User: How does a small helical binder grip a mostly hydrophobic helical surface that is interrupted by charged and polar groups? The target is a TetR/AcrR family transcriptional regulator from Cyanophyceae.

Target sequence: MLDQVPLDPRERILAAAETLFRQGGYSNVTMRDIAEEVGIRQASLYYHFPSKEQLFITVTEQVFARHRNGLQQAIHEAGSDLRGQLHAVSRWFISQPPLNFLSLMHTDVPTLSEEHIQRLSLIAEESVFDPLRLAFIAAQEQGQIREVKPTILAGLFLSAMDGMNFASTLPGTSPKDVIASEVISVLLDGLQPQ

Starting minibinder: SKKYSKKKEKEAEKILNEYLDEAIRLVDEAEKTGKKKNKEMQKVFEDSEKLMTEIFNDPEFGPDDRDRMLIIVLIIYFLNFLYIFLIR

Predicted complex (target, then binder):
Amino acid sequence: MLDQVPLDPRERILAAAETLFRQGGYSNVTMRDIAEEVGIRQASLYYHFPSKEQLFITVTEQVFARHRNGLQQAIHEAGSDLRGQLHAVSRWFISQPPLNFLSLMHTDVPTLSEEHIQRLSLIAEESVFDPLRLAFIAAQEQGQIREVKPTILAGLFLSAMDGMNFASTLPGTSPKDVIASEVISVLLDGLQPQ
Amino acid sequence: SKKYSKKKEKEAEKILNEYLDEAIRLVDEAEKTGKKKNKEMQKVFEDSEKLMTEIFNDPEFGPDDRDRMLIIVLIIYFLNFLYIFLIR
Repeated sequence: MLDQVPLDPRERILAAAETLFRQGGYSNVTMRDIAEEVGIRQASLYYHFPSKEQLFITVTEQVFARHRNGLQQAIHEAGSDLRGQLHAVSRWFISQPPLNFLSLMHTDVPTLSEEHIQRLSLIAEESVFDPLRLAFIAAQEQGQIREVKPTILAGLFLSAMDGMNFASTLPGTSPKDVIASEVISVLLDGLQPQ
Repeated sequence: SKKYSKKKEKEAEKILNEYLDEAIRLVDEAEKTGKKKNKEMQKVFEDSEKLMTEIFNDPEFGPDDRDRMLIIVLIIYFLNFLYIFLIR
């Protein structure tokens, strides 16, 4: 019996690039670094992706698409209870390589052409920000939480998830799931209907 | 008995509060003028993470001091999210 090896070089390039960009940041990773990680010649890499910018855009769009699908599924499967939805979202983020959203949007994306900055900013909003914003809107409409601007709530929760990932790199901090549970408890206690 | 440096704690917290003040100033300026200074906010974000990492790796900082200063960094994170998504 012959085992099938995943042999799509494009997929291998995208996976290696995602890891290297996450670890080193866009500006610090070279096409040579990526080719070496995949085990191909630089010319073969350029055949698939004519520039580092195009490779980064493709990787970043895939990362955002994966998070959009994961967040939407986590929220849907948790039912209508906001507490359950936020726990499901936190478990999704914990299950993934760190998104490092602030580093991505603050450090890496601004180095791109203006049209690509605008494209990735819109995709980021639709993929990560909007699913949470809509969950907070629905919870308010159902009376689960008091009225606070849903855009503020989504931003606050996402900043806490990014902060959870940063805190996990520091010695002596709590496990991510403990941090997430505490964040959700504090947020929802502060949002109780009056 | 363990002894932590109050001098290092006070100096680090002062620097983190300066980063927080700068993040607040950048948010306020962007809201009033409609113009963002993305490189300046990026520097605030990066400098705050770097200092916090140094604090957590330095045994002269106590755990309560580390936790209190981490809260400052998390507030800087929230201001950065406001800056990216809520100020246009």

Advisor: It has to cover the nonpolar surface without burying polar groups unpartnered. The starting design approaches with its second and third helices. Every structure here is computed, and every verdict on binding comes from a predicted interface rather than a measurement.

Residues numbered above 100 in what follows are the target's, and the rest are the binder's. Each trial modifies the baseline, the best design so far.

User: What does Q42K do in the first trial?

Advisor: It ranks better and becomes the baseline. On helix 2, lysine lies against target H106 just as glutamine did, while binder L70 and I84 lose contacts. The added positive charge may suit this largely acidic target, but the contacts do not explain the gain.

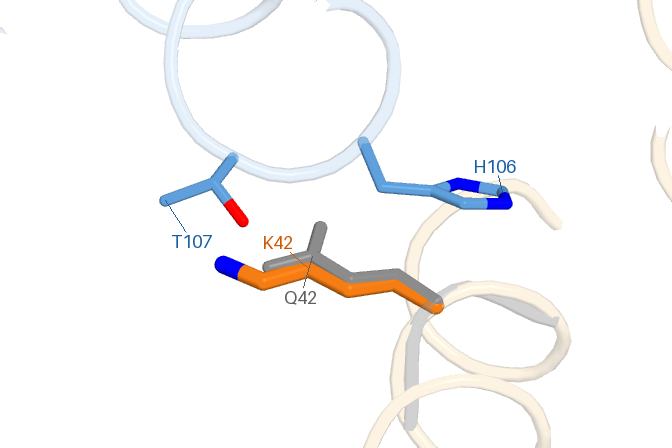
Q42K beside target H106 and T107, with the old side chain gray, the new one orange and target residues blue. Throughout, dashed lines are the polar contacts of just the one model drawn; some don't hold up in repeat predictions, and the text doesn't count them.

User: What about F78Y with F85A?

Advisor: Predicted affinity is lower, so the baseline stays. Both sit on helix 3. Y78 still covers target G155 and L156, but brings a hydroxyl to a nonpolar patch. A85 keeps F101 and meets F129, yet loses the phenylalanine's reach to A124 and E125. Either change could be responsible.

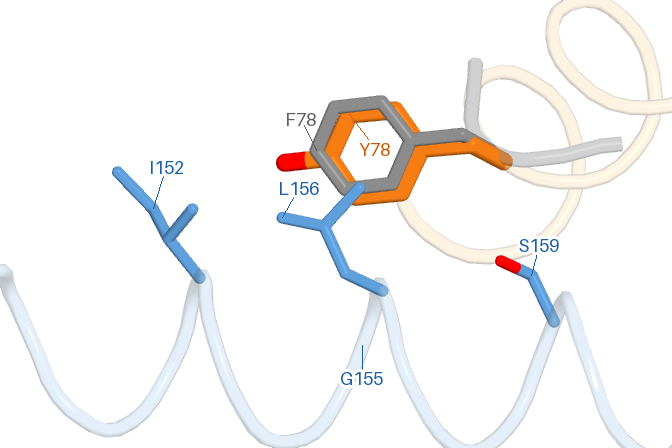
F78Y with target I152, G155, L156 and S159.

User: And Y77M?

Advisor: The design ranks far worse and is dropped. From helix 3, the tyrosine spans target L102, D162, G163 and F166; with methionine, no reliable complex is predicted. A flexible chain probably cannot replace a broad ring lying over the backbone that glycine leaves exposed.

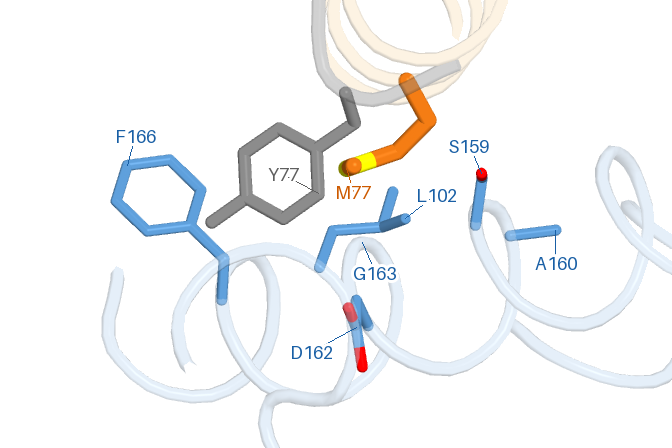
Y77M with target L102, D162, G163 and F166.

User: How do K42E and F81Y fare together?

Advisor: They rank far worse and are discarded. E42 keeps H106 and adds a hydrogen bond to T107. Y81, on helix 3, retains the phenylalanine's contacts with F101, L102, L158, S159 and D162, and hydrogen-bonds to D162. Meanwhile binder F45 loses S103 and H106. The new bonds may not repay the cost of reversing a charge or burying a hydroxyl.

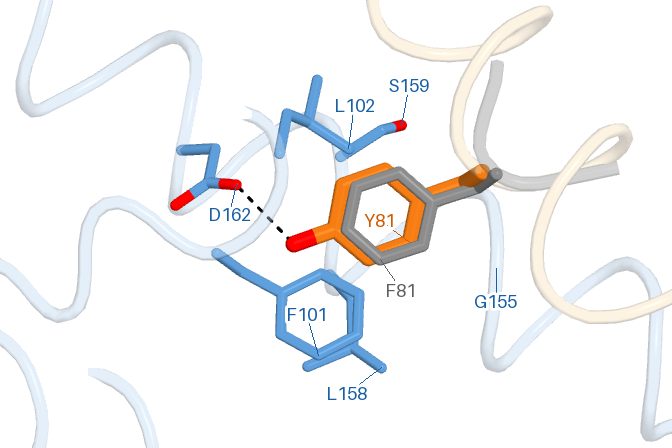
F81Y with target F101, L102, L158, S159 and D162.

User: What happens with V73P and L74P?

Advisor: Predicted affinity is far lower, and neither is kept. V73 only grazed target F166 and L74 rested on G163, but the variant has no dependable binding pose. Proline lacks the backbone NH that a helix needs, so consecutive prolines probably disrupt helix 3.

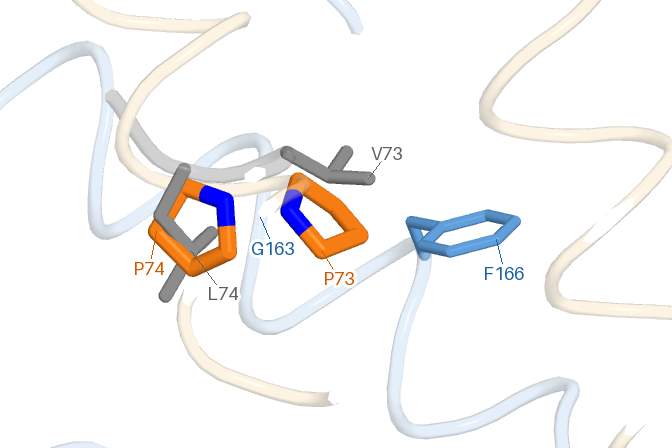
V73P and L74P near target G163 and F166.

User: What does F81G do?

Advisor: It ranks far worse, leaving the baseline in place. Removing the ring from among target F101, L102, L158, S159 and D162 leaves no credible docked structure. This lone substitution suggests that F81 is an anchor, though glycine may also loosen the helix.

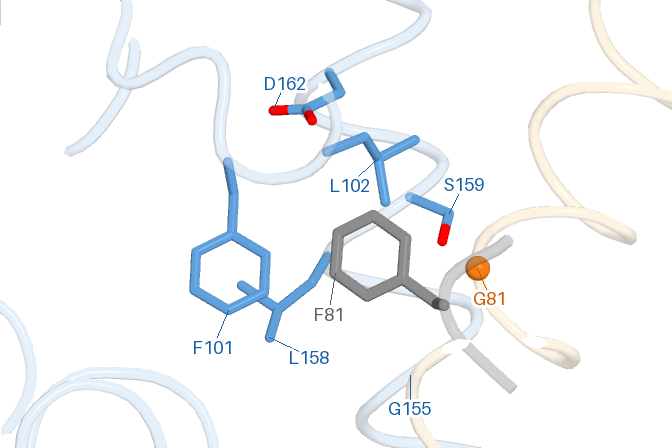
F81G with target F101, L102, L158, S159 and D162.

User: And M41I with N80K?

Advisor: This pair ranks far worse and is set aside. M41 on helix 2 leaned on target H106, while N80 on helix 3 hydrogen-bonded to it and touched L102. The variant cannot be placed with confidence. Branched isoleucine or long, charged lysine may upset the fit around the histidine.

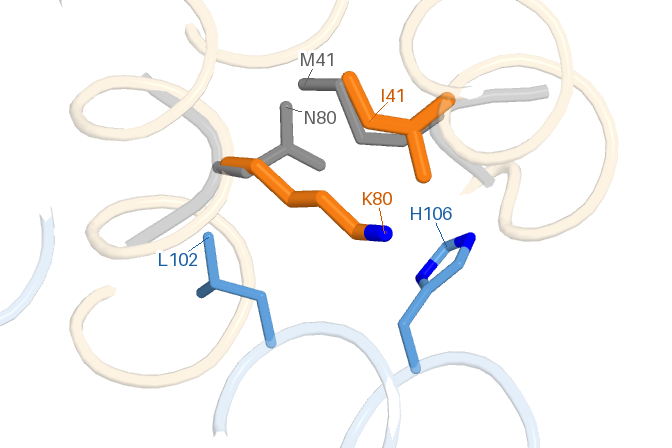
M41I and N80K around target L102 and H106.

User: What comes of F45L with F56L?

Advisor: Predicted affinity falls sharply, so both are rejected. These helix 2 rings covered separate patches: F45 met target L102, S103 and H106, and F56 met the loop residues L170, P171 and T173. With the smaller leucines the pose is uncertain, and the trial cannot say which loss matters.

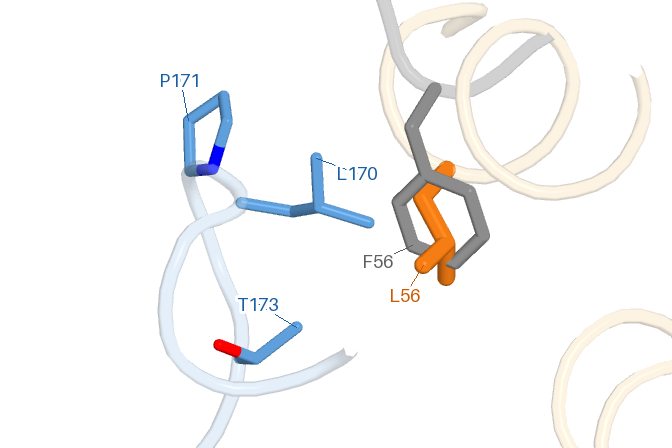
F56L beside target L170, P171 and T173.

User: How about K42S, F81N and L86V?

Advisor: The combination ranks far worse and is not kept. No trustworthy pose emerges. Serine shortens the side chain facing H106, valine trims the helix 3 leucine that touched F129 and T151, and asparagine puts a polar amide in F81's largely hydrophobic site. That last change could suffice, given F81G, but it is not isolated.

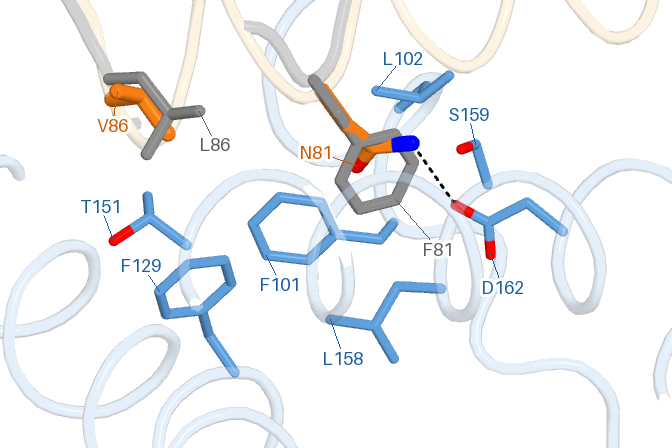
F81N and L86V with target F101, L102, F129, T151 and L158.

User: What do F56S and F85W give?

Advisor: They give higher predicted affinity and a new baseline. W85 keeps target F101, A124 and E125 and adds F129, plausibly because the larger indole covers more surface. S56 still touches L170 and P171 but lets go of T173. Credit cannot be divided, but a ring at 56 is dispensable here, which casts suspicion on F45L in the earlier leucine pair.

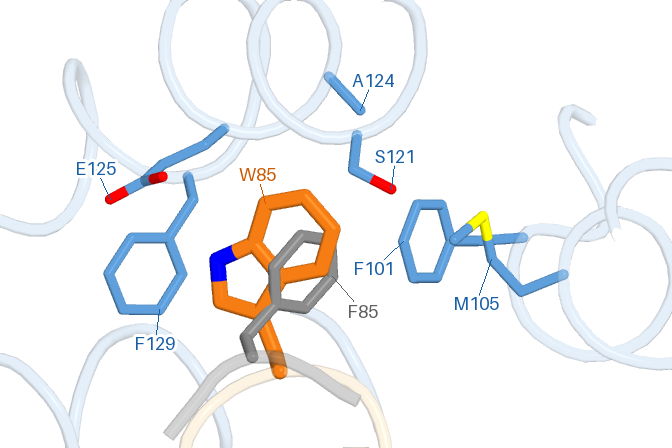
F85W with target F101, A124, E125 and F129.

User: And E49D with M52L?

Advisor: The result ranks far worse, and the baseline holds. Both original side chains reached from helix 2 to target F166, and their replacements yield no convincing complex. Aspartate is shorter and leucine is branched, so either might fit poorly against that ring.

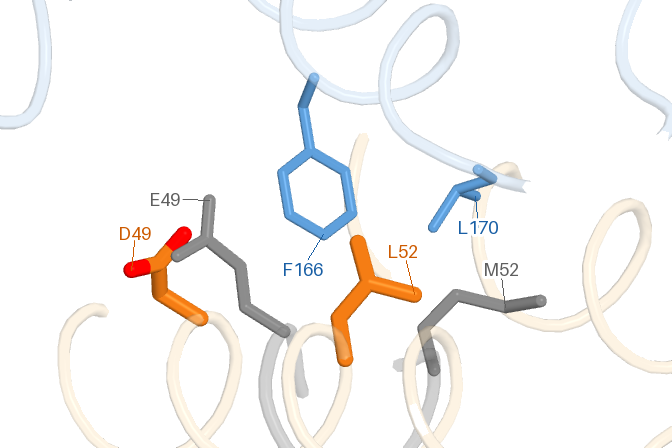
E49D and M52L near target F166 and L170.

User: What about D64E and L74F?

Advisor: This design ranks better and is carried forward. Position 64, on helix 3, has no stable target contact before or after. Leucine at 74 touched only G163, whereas phenylalanine also reaches A160 and A167. These small residues leave room for a ring, making L74F the likelier contributor. Binder F81 also gains F129, and W85 gains M105.

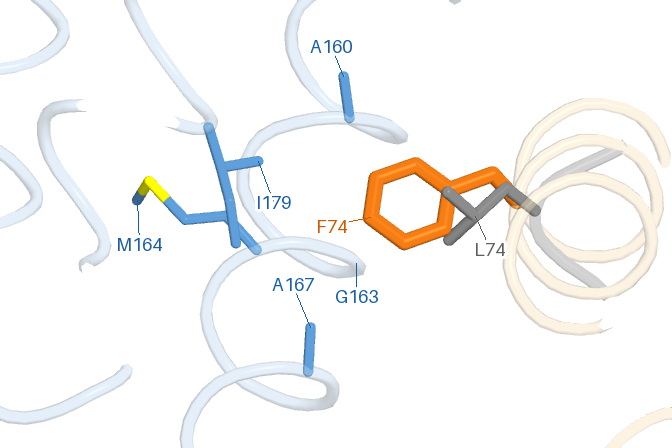
L74F with target A160, G163, M164, A167 and I179.

User: How do E49K and L70I do?

Advisor: Predicted affinity is about the same, and they are not adopted. K49 stays on target F166 and adds a hydrogen bond to S103. On helix 3, I70 settles against F166, where leucine only brushed the area. Binder F81 trades D162 for G155, and other contacts appear without a net benefit. Position 49 seems to accept either charge.

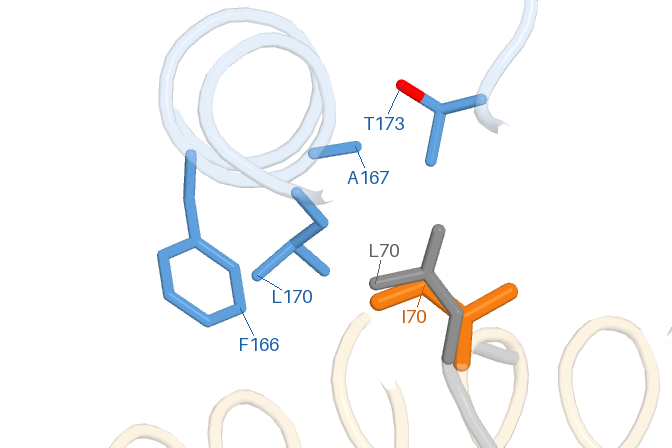
L70I with target F166, A167, L170 and T173.

User: What is the effect of N38D, E49Q and D65F?

Advisor: Together they rank better and become the baseline. Q49 lies against target F166 as glutamate did, now without the charge. Positions 38 on helix 2 and 65 on helix 3 make no lasting target contact in either form, and F81 again swaps D162 for G155. Less negative charge near the interface might help, but the contacts offer no clear cause.

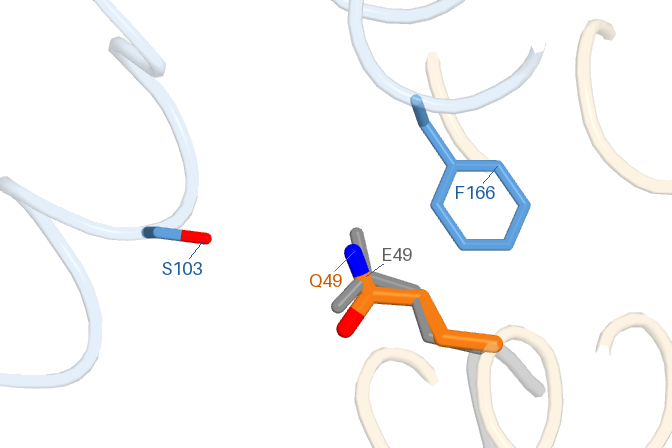
E49Q beside target S103 and F166.

User: And Y19L with G62S?

Advisor: The ranking is essentially unchanged, so the baseline remains. Position 19 on helix 1 and position 62 in a loop have no consistent target contact before or after, which fits the neutral result.

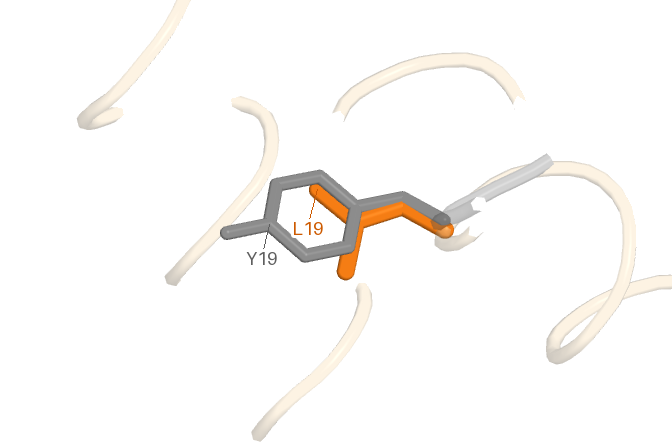
Y19L, with no target residue close enough to be drawn.

User: What about F45T, F74Y and F81V?

Advisor: Predicted affinity is much lower, and all are discarded. T45 loses target L102 and H106. Y74 keeps G163 but loses A160 and I179, perhaps because its hydroxyl suits them poorly. V81 touches L102, G155 and S159 but gives up F101, F129 and L158. Lost aromatic packing probably matters, though the effects cannot be separated.

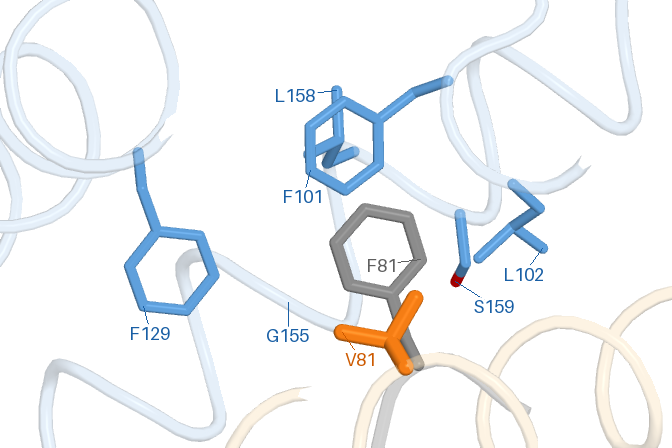
F81V with target F101, L102, F129, G155, L158 and S159.

User: How do K42M, Q49F and R88S fare?

Advisor: They rank far worse and are left out, with no well-defined complex predicted. Methionine removes the charge beside target H106, and phenylalanine may crowd F166, where a flexible glutamine lay. R88, at the binder's tail, had no steady contact in the baseline, though serine removes another positive charge. The cause is unresolved.

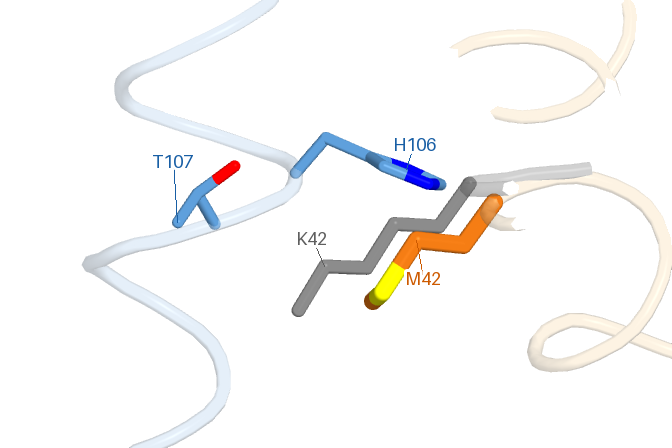
K42M beside target H106 and T107.

User: Which design is best overall, and what does this target want?

Advisor: The best carries N38D, Q42K, E49Q, F56S, D64E, D65F, L74F and F85W. It ranks far better than the start and has a confidently predicted interface.

Final sequence: SKKYSKKKEKEAEKILNEYLDEAIRLVDEAEKTGKKKDKEMKKVFEDSQKLMTEISNDPEFGPEFRDRMLIIVFIIYFLNFLYIWLIR

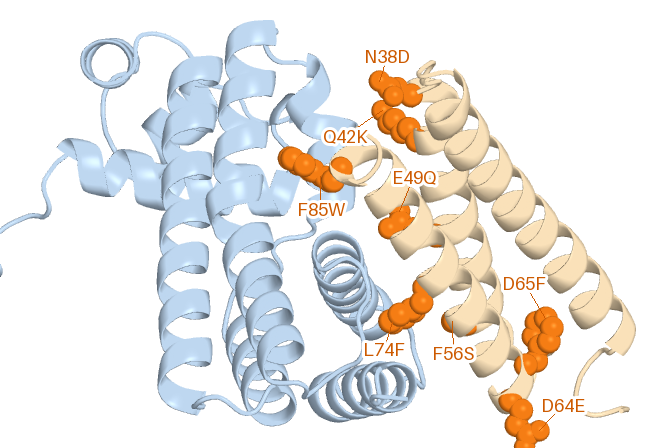
The final complex, with the target pale blue, the binder pale orange and side chains that differ from the start as orange spheres.

The predictions favor an aromatic face on binder helix 3. Y77 over target L102, D162, G163 and F166, and F81 against F101, F129, G155 and L158, have the clearest support, since single substitutions at either rank far worse. Combined trials also favor phenylalanine at 74, over the small A160 and G163, and tryptophan at 85, against F101, M105 and F129. F78 covers G155 and L156.

Around target H106, the favored design has M41, K42, F45 and a hydrogen bond from N80. Against F166 it has M52 and a long, flexible polar residue at 49, while a small serine suffices at 56.

The predictions disfavor shrinking the rings at 77 and 81 and putting prolines in helix 3. More tentatively, they disfavor smaller residues at 45 or 85, replacing K42, and adding hydroxyls to the phenylalanines at 74, 78 or 81. Extra hydrogen bonds do not by themselves bring higher predicted affinity here.